# Mutating a nanobody against a HicA toxin

The target is a bacterial addiction module toxin of the HicA family.

Target sequence: MPKLPALTAKELVRVLKRTGFQEDRQKGSHLILIHPTTKRRAVVPVHAGRTLKLPLLRTIIEKDMGITVAEFLRLLKRH

Starting nanobody, numbered sequentially: QVKLEESGGGLVQAGGSLRLSCAASGSLNSNFIVGWFRQAPGKEREFVADILFRFDGAYYADSVKGRFTIYRDNYKNTVYLQMNSLKPEDTAVYYCNAYNWRTGADYWGQGTQVTVSS

Predicted complex (target, then binder):
């Protein structure tokens, strides 16, 4: 099972955008993104300089992005 | 449909405490961000604190961090804002907001006045 590194919200949003998600709006402490083709939505809490808790990061990857952790790690490493 | 009813506002002296309540009259599932905003006279509405229901994570504006605590009671379908060490600059109308980030539905309460006297 590949291990997720600690990521900030900024690092996660960069990967989301590279896979086609677009920022929709900021609501309070949360950034909402939408993928215009698949209609998937992601919700990312934004706190400058803090890393995302791993269970939340895994949920965003698997549920919001709809990809495996292994696929996510390949995207993170290459680009 | 979600309706939000705030309560718990009032007049308090600086250094005092208040607890605001936001009771929802509809189901708040894991797709909601629920929290508090405030608006002082002549100023724009500003974020105070919220909870992402999916993760139950609480987040705060820098101006209230360490003094305010947001939490929820799923049994009562209610979100609370415990406000400690209140300052005159905390004086504002406090609004509860429930936002469904999956559908875009955006619900607001009527507001409750908090006045902190020096």
């Amino acid at each position: 099972m590949p291990k997720l590194p600690a990521l900030t919200a900024k690092e996660l949003v960069r990967v989301l955008k590279r896979t086609g998600f677009q920022e929709d709006r900021q609501k309070g402490s949360h950034l909402i993104l939408i993928h215009p083709t698949t209609k998937r939505r992601a919700v990312v809490p934004v706190h400058a300089g803090r890393t995302l808790k791993l269970p939340l990061l895994r949920t965003i990857i698997e549920k919001d992005m709809g990809i495996t952790v292994a696929e996510f790690l390949r995207l993170l490493k290459r680009h | 449909q979600v309706k939000l009813e705030e309560s718990g506002g009032g007049l308090v002296q600086a250094g005092g405490s208040l607890r605001l309540s936001c009771a929802a009259s509809g189901s708040l599932n894991s797709n909601f961000i629920v929290g508090w905003f405030r608006q002082a006279p002549g100023k724009e509405r500003e974020f105070v604190a919220d909870i992402l229901f999916r993760f139950d994570g609480a987040y705060y504006a820098d101006s209230v961090k360490g003094r305010f605590t947001i939490y929820r009671d799923n049994y009562k379908n209610t979100v609370y804002l415990q406000m400690n060490s209140l300052k005159p600059e905390d004086t504002a109308v406090y609004y509860c907001n429930a936002y469904n980030w999956r559908t875009g539905a955006d619900y607001w309460g009527q507001g409750t006045q908090v006045t902190v006297s020096s």

The structures and outcomes described here are all computed predictions, with no binding measured.

Trial 1. What happens with p.Asp50Leu/p.Phe55Trp, both in the nanobody's CDR2? Result: The pair is far inferior by the score, so the starting design remains the running best. Asp50 originally hydrogen-bonds to target Ser29 and His30, while Phe55 rests against target Lys53 and Leu56. The variant cannot be placed reliably. Leucine's inability to make those bonds is a plausible cause, but the two mutations are not separated.

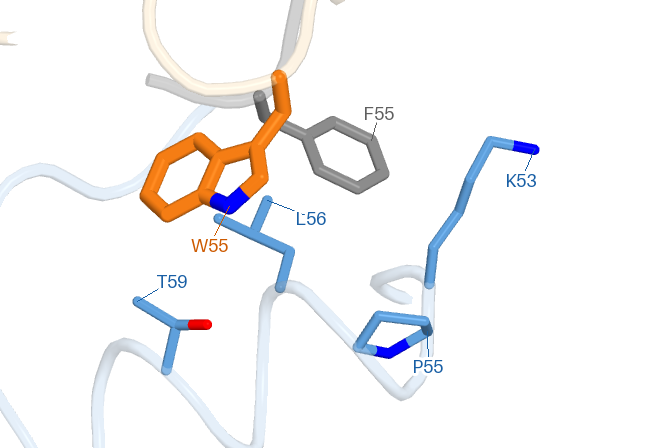
The p.Phe55Trp mutation, overlaid on the earlier pose near target Lys53 and Leu56, with the old side chain gray, the new one orange and target residues blue. These views use one predicted model apiece and draw its polar contacts as dashes; the text goes by what most predictions agree on, which may be fewer bonds.

Trial 2. How does p.Tyr99Asp/p.Gly104Asn fare in CDR3? Result: It is superior by the score, and both mutations are carried forward. Tyr99 lies against target Arg25, Lys27 and Ile32, whereas Asp99 forms salt bridges with the first two. Gly104 only grazes target Arg41, but Asn104 hydrogen-bonds to both arginines. Nanobody Phe37 also reaches target Lys27, though nanobody Trp101 loses its backbone bond to target Arg41. Polar partners seem to suit this basic patch, but neither mutation can be credited alone.

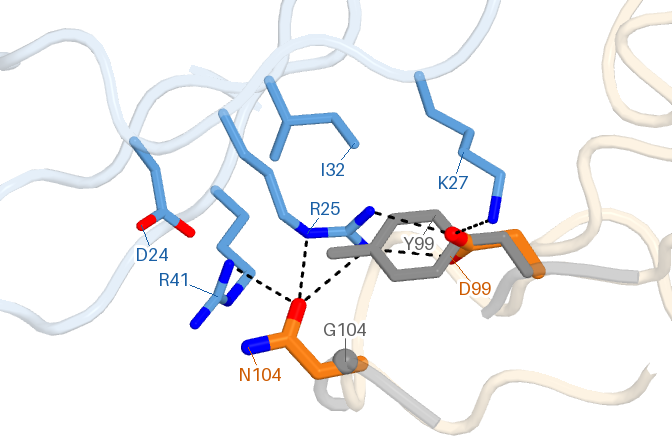
The p.Tyr99Asp/p.Gly104Asn pair with target Arg25, Lys27, Ile32 and Arg41.

Trial 3. What does p.Leu52Phe do in CDR2? Result: By the score, it is far inferior to the running best. The ring keeps leucine's contacts with target His30 and Val43 and adds Leu56. Among other shifts, nanobody Asp50 loses its bond to the backbone of target Ser29, suggesting that the extra bulk disturbs its neighbor.

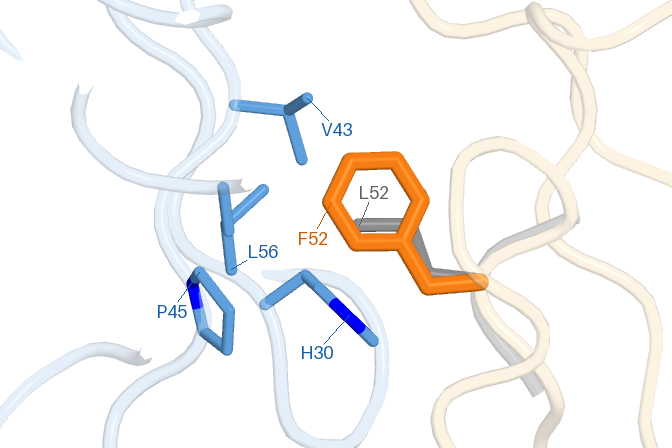
The p.Leu52Phe mutation among target His30, Val43, Pro45 and Leu56.

Trial 4. What if p.Asp50Asn removes a CDR2 charge? Result: The variant is inferior by the score. Aspartate hydrogen-bonds to target His30 and the Ser29 backbone, while asparagine bonds only to Ser29. The two are similar in size, so the carboxylate itself probably matters.

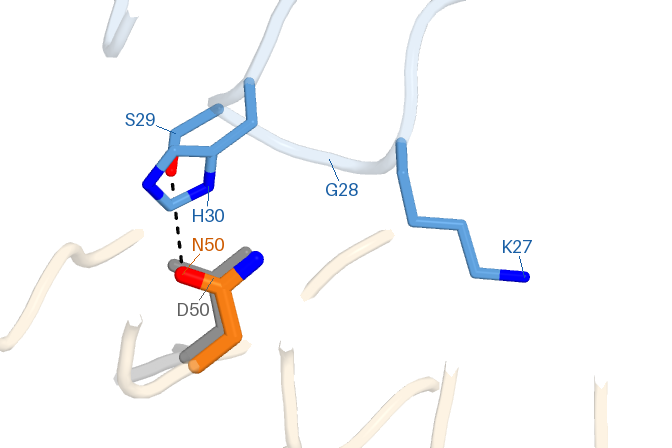
The p.Asp50Asn mutation beside target Ser29 and His30.

Trial 5. What follows from lengthening a CDR3 side chain with p.Asn100Gln? Result: This is inferior by the score. Asn100 just brushes target Arg25, and glutamine finds no lasting partner. Nanobody Asn104 loses its hydrogen bond to target Arg41, so the effect may be indirect, through the shape of the loop.

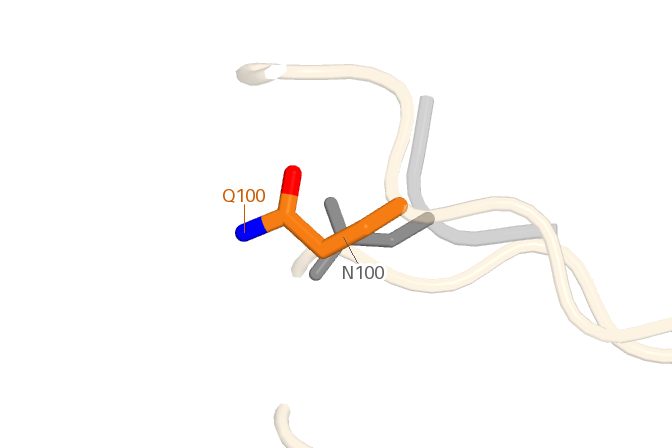
The p.Asn100Gln mutation, with no target residue near enough to draw.

Trial 6. How does an added CDR3 acid, p.Asn97Glu, compare? Result: It comes out far inferior by the score. A hydrogen bond to target Lys27 gives way to a salt bridge and packing against the same lysine. These seemingly favorable contacts do not explain the drop.

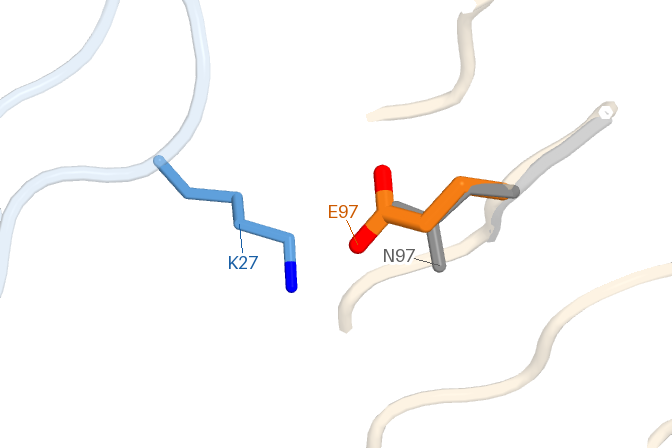
The p.Asn97Glu mutation beside target Lys27.

Trial 7. What happens when p.Asp99Arg reverses a CDR3 charge? Result: The reversal is far inferior by the score. Asp99 pairs with target Arg25 and Lys27, while the arginine variant has no dependable placement on the target. Repulsion between positive charges is the likely reason.

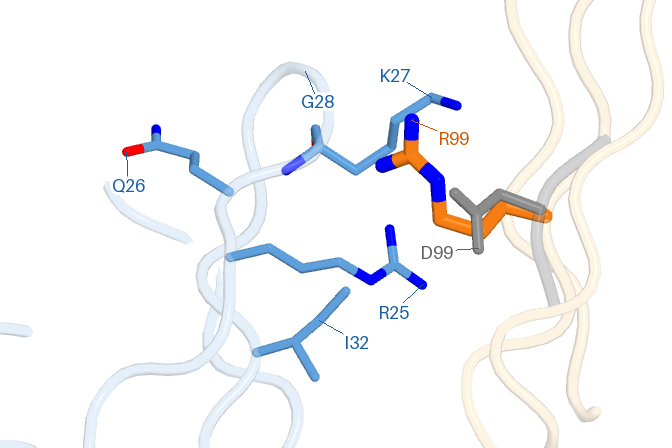
The p.Asp99Arg mutation, overlaid on the earlier pose near target Arg25, Lys27 and Ile32.

Trial 8. What about p.Ile33Leu/p.Asp106Asn, in CDR1 and CDR3 respectively? Result: Together they are far inferior by the score. In the running best, Ile33 touches target His30 and Asp106 forms a salt bridge with target Lys27. The variant's arrangement is uncertain, and the altered branching, the lost charge or both could be responsible.

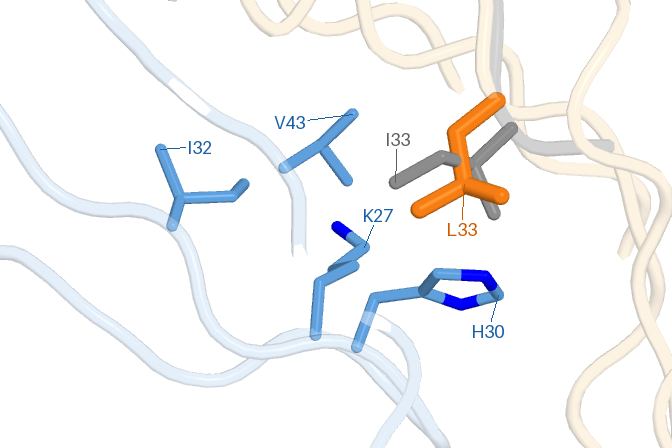
The p.Ile33Leu mutation with target Lys27, His30, Ile32 and Val43.

Trial 9. How does p.Asn104Val in CDR3 turn out? Result: Valine is inferior by the score. It sits against target Arg41, but its nonpolar side chain cannot reproduce asparagine's hydrogen bonds to target Arg25 and Arg41. This position appears to prefer a hydrogen-bond acceptor.

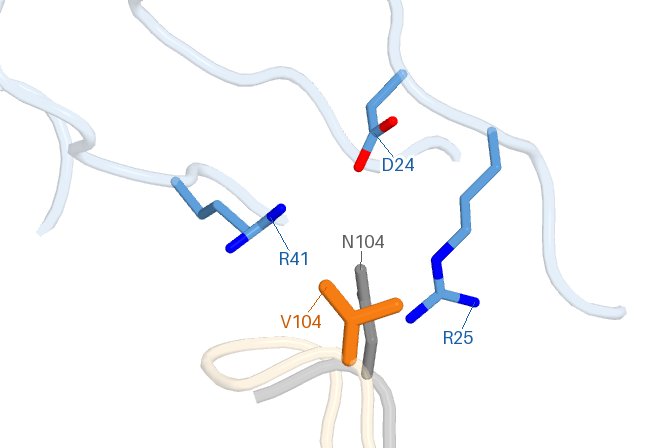
The p.Asn104Val mutation near target Asp24, Arg25 and Arg41.

Trial 10. What comes of p.Ile33Tyr/p.Leu52Tyr, across CDR1 and CDR2? Result: By the score, the pair is far inferior. Both original side chains lie against target His30, with Leu52 also meeting target Val43. No trustworthy complex emerges with the tyrosines, perhaps because the rings crowd the histidine, though their separate effects are unknown.

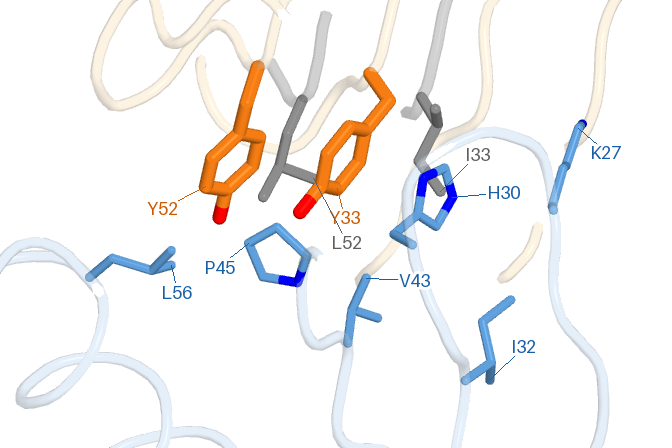
The p.Ile33Tyr/p.Leu52Tyr pair with target His30, Ile32, Val43 and Leu56.

Trial 11. What does the shorter side chain of p.Asn97Ser do in CDR3? Result: It is superior by the score and joins the running best. Serine keeps the hydrogen bond to target Lys27. In the nanobody framework, Trp108 now reaches that lysine and Phe37 meets target Gly28. A small residue may let the surfaces settle closer, which would also fit the poor showing of the longer glutamate.

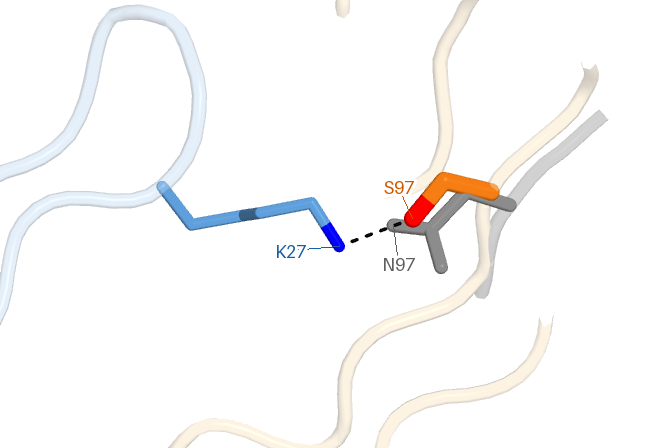
The p.Asn97Ser mutation beside target Lys27.

Trial 12. How does p.Leu52Phe in CDR2 fare with nanobody Ser97 in place? Result: It is again far inferior by the score. Here both leucine and phenylalanine touch target His30, Val43 and Leu56, so the ring gains no partner. Nanobody Asp50 once more loses its bond to the target Ser29 backbone, which supports the idea of crowding.

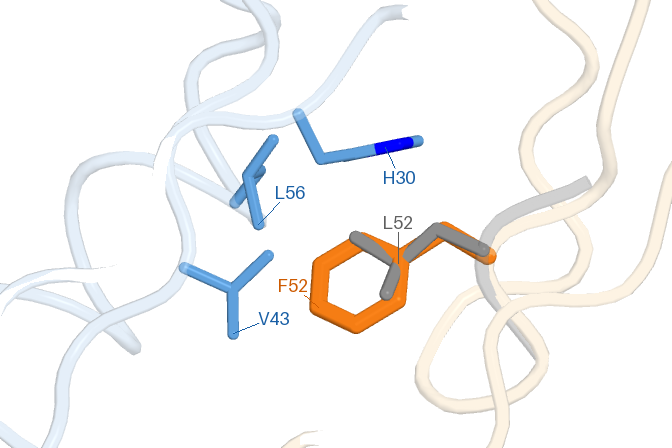
The p.Leu52Phe mutation with target His30, Val43 and Leu56.

Trial 13. What is the effect of p.Arg54Ser in CDR2? Result: Serine is inferior by the score. Arg54 lies against Thr59 and forms a salt bridge with Asp64, both in a helical part of the target. Serine holds no consistent contact, presumably because it lacks both the reach and the charge.

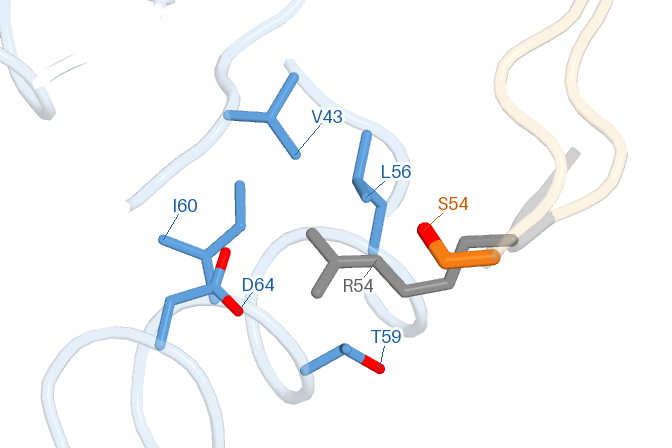
The p.Arg54Ser mutation near target Leu56, Thr59, Ile60 and Asp64.

Trial 14. What if p.Phe55Asp swaps a CDR2 ring for an acid? Result: Superior by the score, this variant becomes the running best. Phenylalanine touches target Pro55 and Leu56, and aspartate keeps only the latter. Nanobody Arg54 now meets that leucine too, while nanobody Asn104 loses its hydrogen bond to target Arg41. An acid may suit nearby target Lys53, but no salt bridge appears, and the contacts leave the gain largely unexplained.

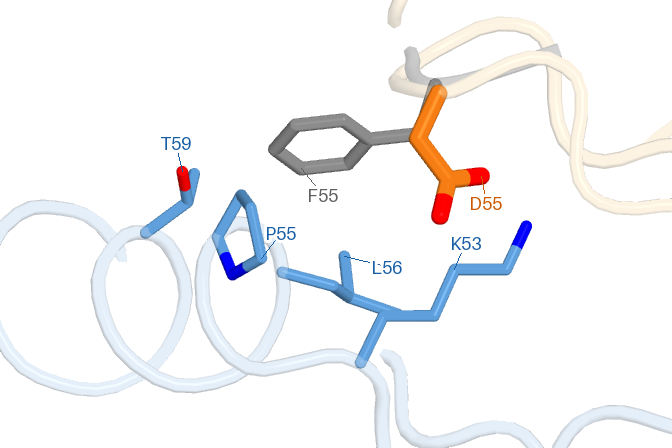
The p.Phe55Asp mutation with target Lys53, Pro55, Leu56 and Thr59.

Trial 15. What happens when p.Asp99Tyr restores the original CDR3 residue? Result: The two are about level by the score, and Asp99 stays. Tyrosine trades salt bridges with target Arg25 and Lys27 for packing against them and Ile32. Nanobody Asp106 picks up a bridge to target Arg25, and nanobody Trp101 regains its backbone bond to target Arg41, while nanobody Trp108 leaves the lysine. The tie hints that Asn104 drove the gain in trial 2, although the background has since changed.

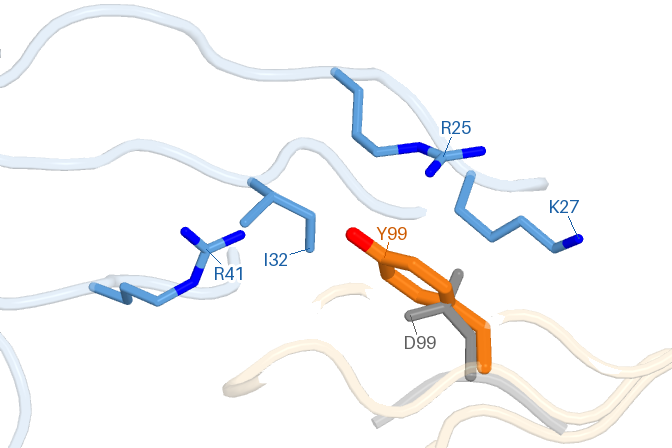
The p.Asp99Tyr mutation with target Arg25, Lys27, Ile32 and Arg41.

Trial 16. How does p.Asp50Val in CDR2 compare? Result: It is far inferior by the score. Valine's side chain cannot make aspartate's hydrogen bonds to target Ser29 and His30, and the predicted complex becomes unreliable. Losing this polar anchor may likewise have been enough to account for trial 1.

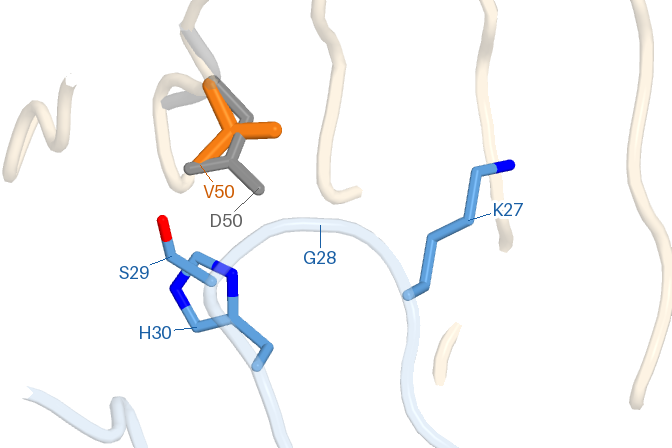
The p.Asp50Val mutation, overlaid on the earlier pose near target Ser29 and His30.

Trial 17. What does p.Arg102Val do in CDR3? Result: The score is essentially unchanged, and the running best keeps Arg102. Valine gives up a salt bridge with target Asp64 and a backbone bond to target Arg41, which it only skims. Nanobody Asn104 regains its hydrogen bond to that arginine, possibly offsetting the loss.

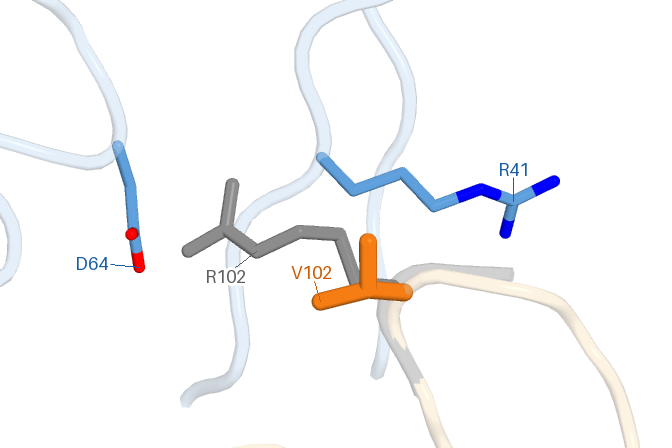
The p.Arg102Val mutation near target Arg41 and Asp64.

The overall best is the design from trial 14, carrying p.Phe55Asp/p.Asn97Ser/p.Tyr99Asp/p.Gly104Asn. It is far superior to the start by the score, and its interface is predicted with confidence.

Final sequence: QVKLEESGGGLVQAGGSLRLSCAASGSLNSNFIVGWFRQAPGKEREFVADILFRDDGAYYADSVKGRFTIYRDNYKNTVYLQMNSLKPEDTAVYYCSADNWRTNADYWGQGTQVTVSS

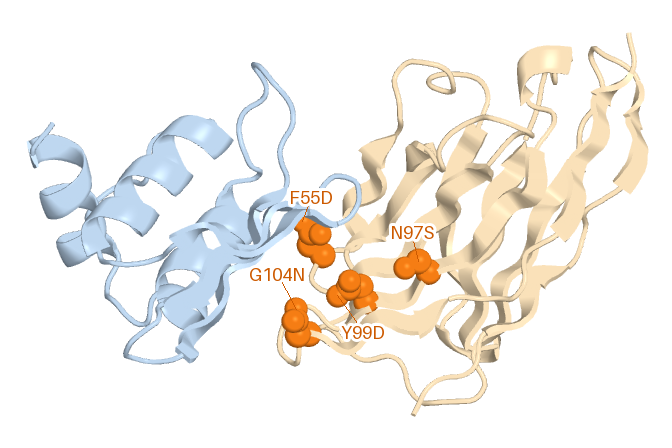
The whole final complex, with the target pale blue, the nanobody pale orange and the side chains that differ from the start as orange spheres.

At the target's Ser29 and His30, the predictions favor a hydrogen-bonding aspartate at nanobody position 50, with aliphatic Ile33 and Leu52 alongside. Against the basic patch of target Arg25, Lys27 and Arg41, they favor a small polar residue at 97, a hydrogen-bond acceptor at 104 and either aspartate or tyrosine at 99, with nanobody Asp106 supplying a salt bridge. Along the target's helical stretch, they prefer nanobody Arg54 and Asp55, whereas Arg102 appears replaceable. The nanobody's aromatic Phe37, Phe47, Tyr59, Trp101 and Trp108 provide modelled packing, though no trial tests them.

The changes the predictions most disfavor are a nonpolar residue at 50, an aromatic ring at 52, glutamate at 97 and arginine at 99. An extra contact or salt bridge does not by itself make a design superior: the side chain apparently also has to fit among its neighbors.